# Shaping a minibinder against ribosomal RNA methyltransferase H

The surface this minibinder covers is made of neighboring helices and loops, with nonpolar side chains in the middle and charged ones around the rim. It belongs to ribosomal RNA large subunit methyltransferase H, from Pseudomonadota. The 73-residue binder meets it mainly with its first helix and its third and fourth strands.

Target sequence: MKITLGVIGKCKAGSPEGEIIARYAERMKWTLNIREKDNASQQDEARFLQFCIAPGAKVVVLDERGKNISSPELAGIVENWMLSGCSEICFLIGGADGHLDSTRQKADLLLSFGRLTLPHILMRAVLTEQIYRIETIIGGHPYHRA

Starting binder sequence: SEAREWLENLAKALEKSLKEEYPEEEDVHVEILEMGDDYMIIRLIAGKLVWIFRFEIDDYGPLSIENLEYYIN

All structures and outcomes here come from computation, and none reflects a measured affinity. Each candidate is made from the working design, the best so far, and replaces it only if predicted binding improves. Mutations are always in the binder.

## Around the target's 113–119 loop

The first candidate carries E21M. In binder helix 1, E21 rests against target H120 and I121 and hydrogen-bonds to their backbone. Predicted binding is essentially unchanged. Methionine keeps both packing contacts but loses the hydrogen bonds, so either those bonds add little or a greasier side chain makes up for them.

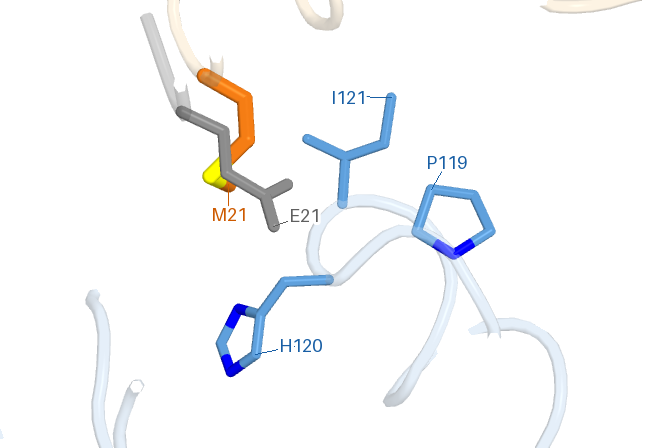
E21M beside target P119, H120 and I121, with the old side chain in gray, the new one in orange and target residues in blue, as in every close-up. These views use one predicted model apiece and draw its polar contacts as dashes; the description keeps to bonds found in a majority of the models.

W51L alters strand 3, where the tryptophan lies against target L118 and P119 and donates a hydrogen bond to the backbone of T117. The swap leaves predicted binding about where it was. Leucine reaches only P119, while binder S64 gains a hydrogen bond to target R133. The large ring appears dispensable in this setting.

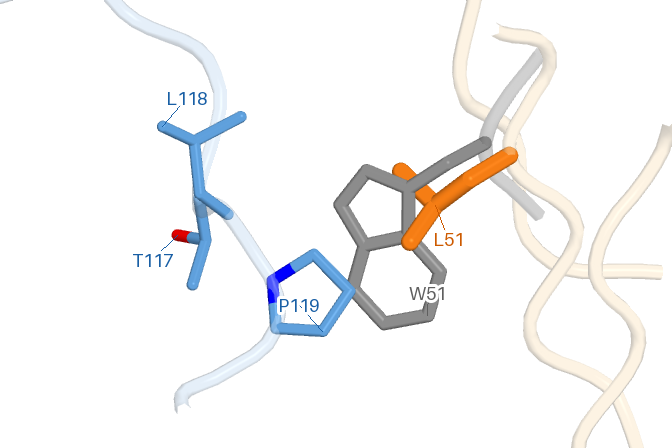
W51L with target T117, L118 and P119.

On strand 2, L44F replaces a leucine that only grazes target P119 and L122. Again, predicted binding is about the same. Phenylalanine does settle against L122, but binder F53 already contacts that residue, which may leave little to gain.

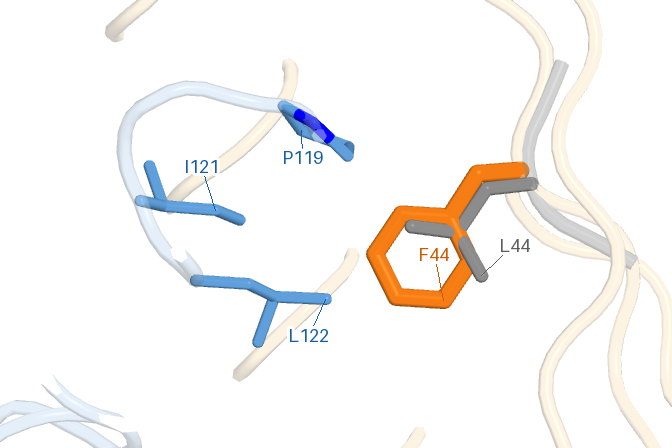
L44F near target P119, I121 and L122.

Y70F removes the hydroxyl from a strand 4 tyrosine lying on target L116 and T117. This makes no real difference to predicted binding. The ring keeps both contacts, suggesting that the tyrosine's hydroxyl contributes little. The starting sequence is still the working design.

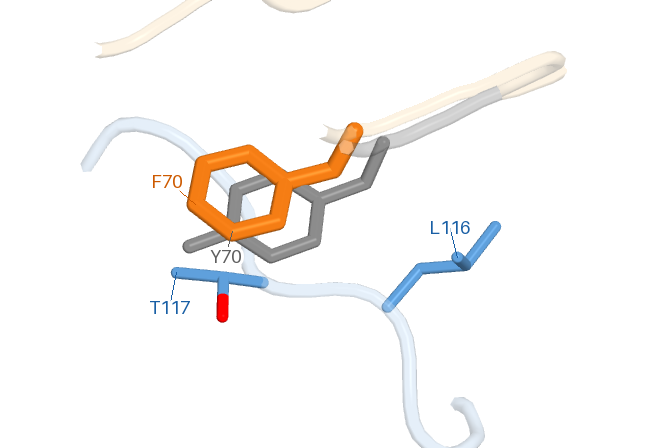
Y70F against target L116 and T117.

## Helix 1 and strand 4

L14I+L18N changes two leucines of helix 1: L14 touches target P16, and L18 touches target I121. Predicted binding is reduced, and the model cannot place this binder with confidence. Isoleucine branches close to the backbone and suits a helix less well, while asparagine brings a polar group to a nonpolar contact. Either could be responsible, since neither is tested alone.

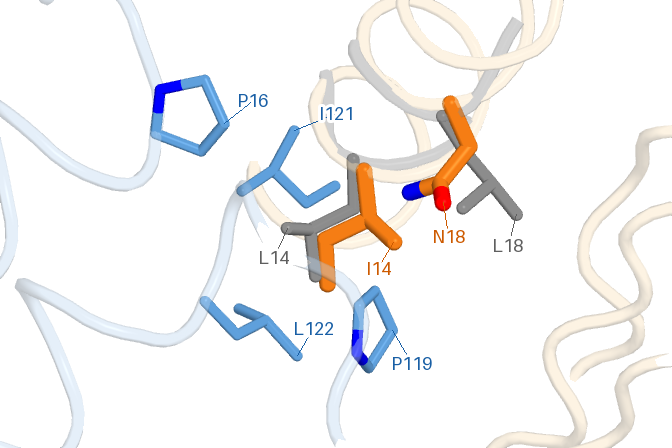
L14I+L18N, with the variant overlaid on the earlier design's pose, near target P16, P119, I121 and L122.

P62D puts a negative charge on strand 4, in place of a proline that leans on target Y24 and R27. Predicted binding holds roughly level, and the mutation is set aside. The aspartate forms a salt bridge with target R27, hydrogen-bonds to Y132 and touches Y143. Farther along the strand, however, binder I65 loses target A125 and V126, and binder N67 loses target L118. The gains and losses may cancel.

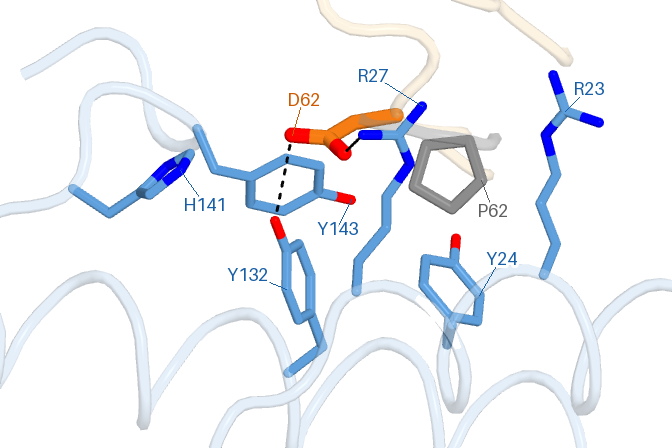
P62D among target R23, Y24, R27, Y132 and Y143.

Next comes I65N, at a strand 4 isoleucine nestled among target I20, A125 and V126. The result is reduced predicted binding, with no reliable placement of the binder. There are thus no new contacts to trust, but an amide would plausibly give up its water here without finding polar partners in return.

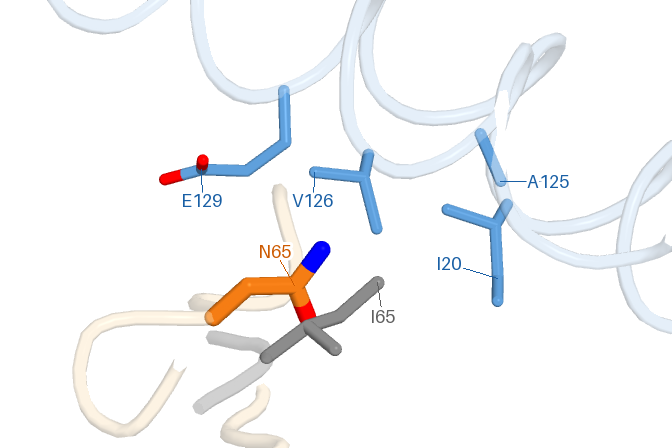
I65N with target I20, A125, V126 and E129.

Back in helix 1, S17A takes the hydroxyl off a serine that touches target I121. Predicted binding is improved, and this candidate becomes the working design. Alanine contacts both target P16 and I121. Its methyl group probably suits these nonpolar neighbors better, and alanine also favors a helical backbone.

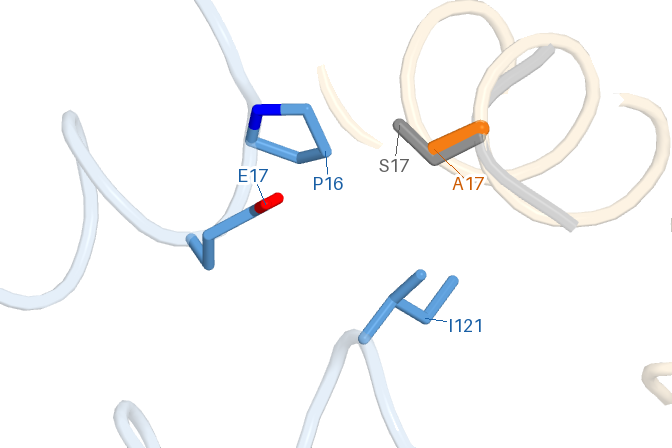
S17A near target P16, E17 and I121.

P62D is now tried with A17 in place. In this design the proline touches target R23, Y24, R27 and Y132. This time predicted binding improves, and D62 joins the working design. The salt bridge to target R27 and the hydrogen bond to Y132 form as before. In addition, binder G61 makes a backbone hydrogen bond to target R23, and binder L63 gains contact with target R23 and Y24. No contacts are lost elsewhere, which may explain the difference: the value of a mutation can depend on how the rest of the binder sits.

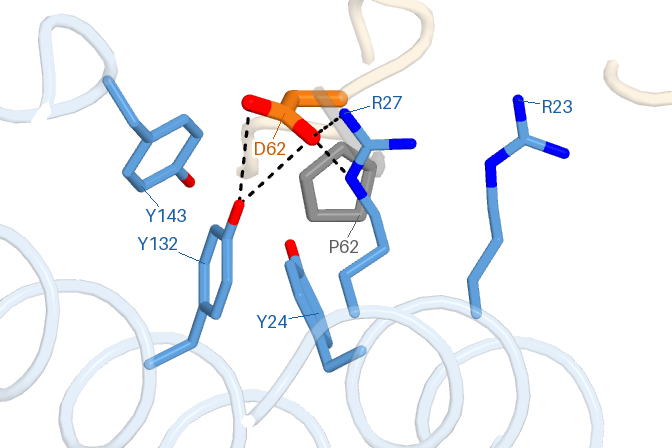
P62D in the A17 background, with target R23, Y24, R27, Y132 and Y143.

Y70Q exchanges the tyrosine, which by now touches only target T117, for a flexible polar side chain. The candidate shows improved predicted binding and is carried forward. Glutamine lies against target L116, and binder I65 gains target E129, although a few contacts elsewhere lapse. An amide may suit the exposed backbone of this loop better than either aromatic ring, but the contacts alone do not establish why.

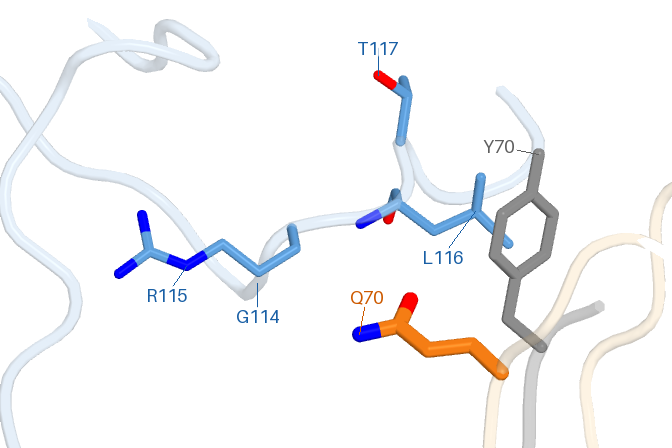
Y70Q along target G114, R115, L116 and T117.

## The middle of the interface and its borders

L63I rearranges a strand 4 leucine that packs against target I20, R23 and Y24 and makes backbone hydrogen bonds to Y24 and Y143. Predicted binding is sharply reduced, so leucine stays. Isoleucine loses the packing against Y24 and the bond to Y143, and several contacts of binder helix 1 shift. The two side chains are the same size, so the likely problem is shape, with isoleucine branching nearer the backbone.

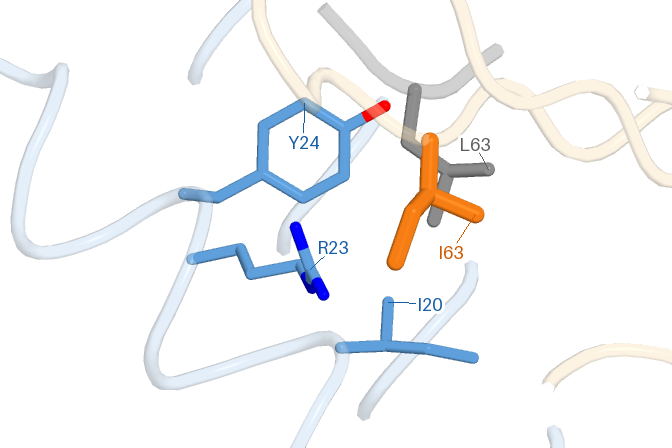
L63I facing target I20, R23 and Y24.

F53Y adds a hydroxyl to the strand 3 ring that sits on target L118 and L122. A large reduction in predicted binding follows. Tyrosine keeps both contacts and even reaches target V126, but it makes no hydrogen bond to the target. Burying an unpaired hydroxyl among nonpolar residues probably costs more than the extra contact returns.

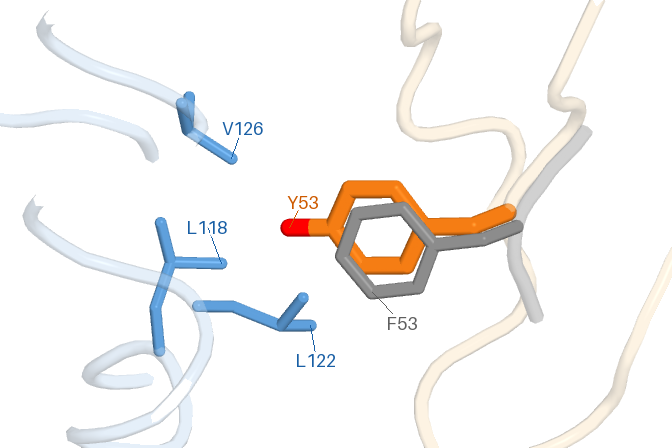
F53Y with target L118, L122 and V126.

Q70L puts a nonpolar side chain where glutamine touches target L116. Predicted binding is greatly reduced, and Q70 is retained. Leucine touches both target L116 and T117, so a shortage of contacts is not the explanation. Together with the tyrosine and phenylalanine results, this suggests a preference for a flexible polar group beside the loop.

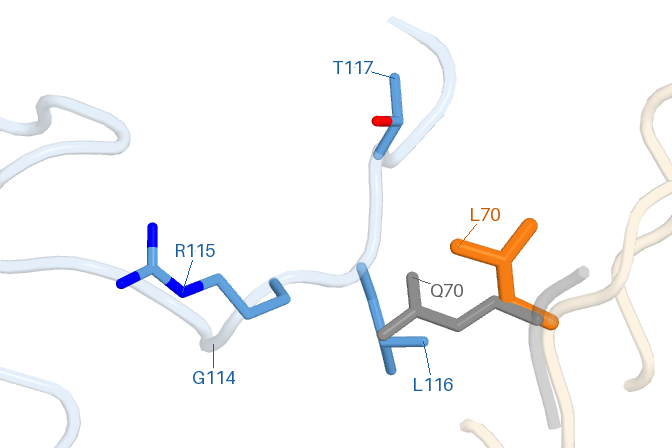
Q70L along target G114, R115, L116 and T117.

In helix 1, A13F enlarges an alanine that rests on target P16. Here, too, predicted binding is reduced by a wide margin, and the mutation is dropped. The ring touches target S15 and P16, but binder L14 loses P16, and binder W6 and L63 both lose target R23. The added bulk seems to disturb how the helix lies.

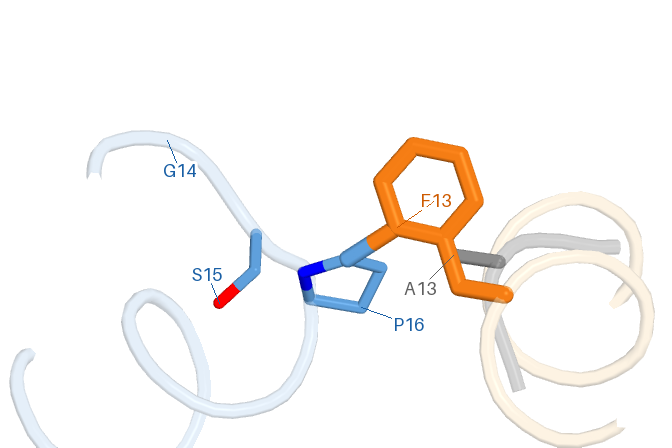
A13F beside target G14, S15 and P16.

L63V shortens the leucine that spans target I20, R23 and Y24. Predicted binding ends up heavily reduced, leaving the working design as it is. Valine packs only against I20, though the backbone bond to Y24 survives, and binder K16 comes close to the like charge of target K12. Valine and isoleucine both branch at the first side-chain carbon and both lose the packing on Y24, which points to a need for leucine's shape and reach.

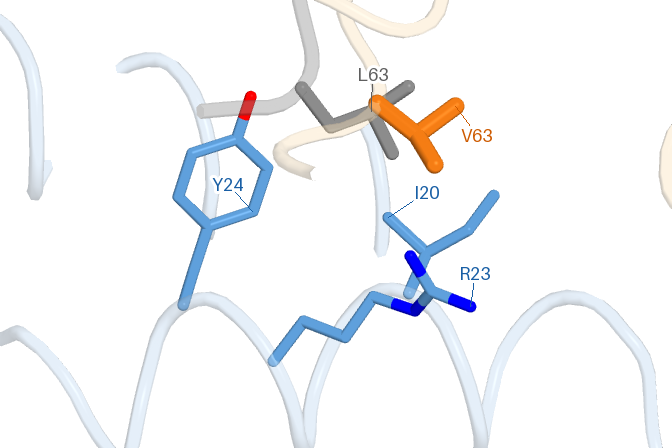
L63V facing target I20, R23 and Y24.

## The target's arginines and the 16–23 stretch

A13G+S64W combines two mutations. In helix 1, A13 rests on target P16, and on strand 4, S64 only brushes target Y24, E129, R133 and Y143. Predicted binding is greatly improved, and both enter the working design. Glycine all but lets go of P16, while tryptophan spreads over target Y132, R133 and R145. Binder E56 gains a salt bridge to R145, although binder R54 also draws near that positive charge. A broad aromatic ring is a good partner for tyrosine and arginine, and glycine may let the helix sit more easily. Neither mutation is tested alone, so the gain belongs to the pair.

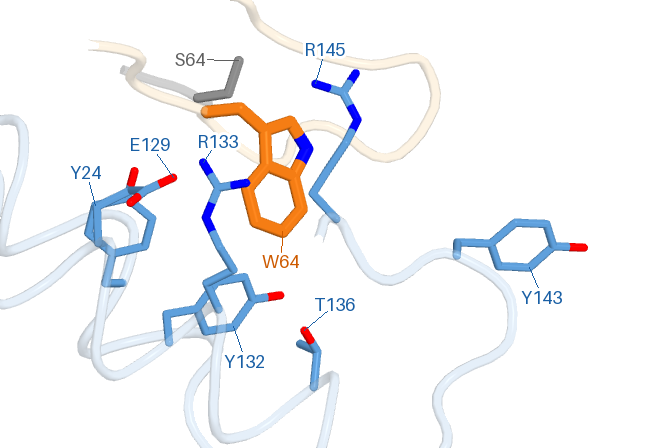
The S64W mutation of this pair, with target Y24, E129, Y132, R133, Y143 and R145.

I57E introduces a charge on strand 3, where the isoleucine is scarcely in contact with target R23. Predicted binding is effectively unchanged, so I57 remains. Glutamate does form a salt bridge with R23, but such a pair competes with water and may bring little net benefit.

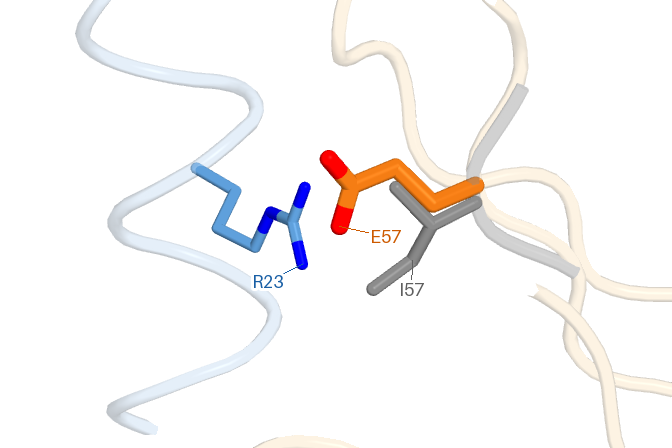
I57E next to target R23.

L10M swaps a helix 1 leucine lying on target P16 and I20 for a more flexible side chain. Predicted binding stays much the same, and leucine is kept. Methionine holds both contacts, suggesting that either medium-sized nonpolar residue can serve.

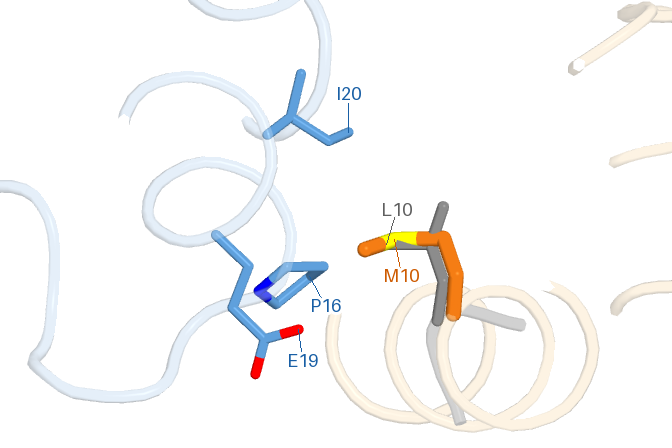
L10M with target P16, E19 and I20.

## What this target wants from a binder

The best design overall carries A13G+S17A+P62D+S64W+Y70Q. Its predicted binding is greatly improved over the start, and its interface is modelled with confidence.

Final binder sequence: SEAREWLENLAKGLEKALKEEYPEEEDVHVEILEMGDDYMIIRLIAGKLVWIFRFEIDDYGDLWIENLEQYIN

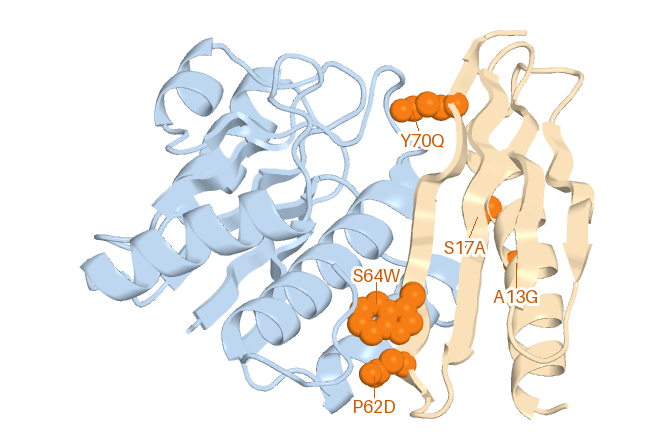
The whole final complex, with the target in pale blue, the binder in pale orange and side chains that differ from the start as orange spheres.

The predictions favor a nonpolar center with closely fitted shapes. That means leucine at binder position 63 against target I20, R23 and Y24, phenylalanine at 53 against target L118 and L122, and isoleucine over asparagine at 65. Along target P16 and I121, they favor keeping binder L14 and L18, tested only as a pair, with alanine at 17 and a small residue at 13.

At the rim, the predictions favor aspartate at binder position 62 for target R27 and Y132, at least once A17 is present. They also favor glutamine at 70, which in the final model hydrogen-bonds to the backbone of target L116, and tryptophan at 64 over target Y132, R133 and R145, tested only together with G13. Binder positions 10, 21, 44, 51 and 57 each tolerate the one alternative tried.

The changes to avoid, by these predictions, are isoleucine or valine at 63, a hydroxyl at 53, a bulky ring at 13, leucine at 70 and polar replacements in the nonpolar center. An added contact is not enough on its own: the favored side chains match both the shape and the polarity of the target surface they meet.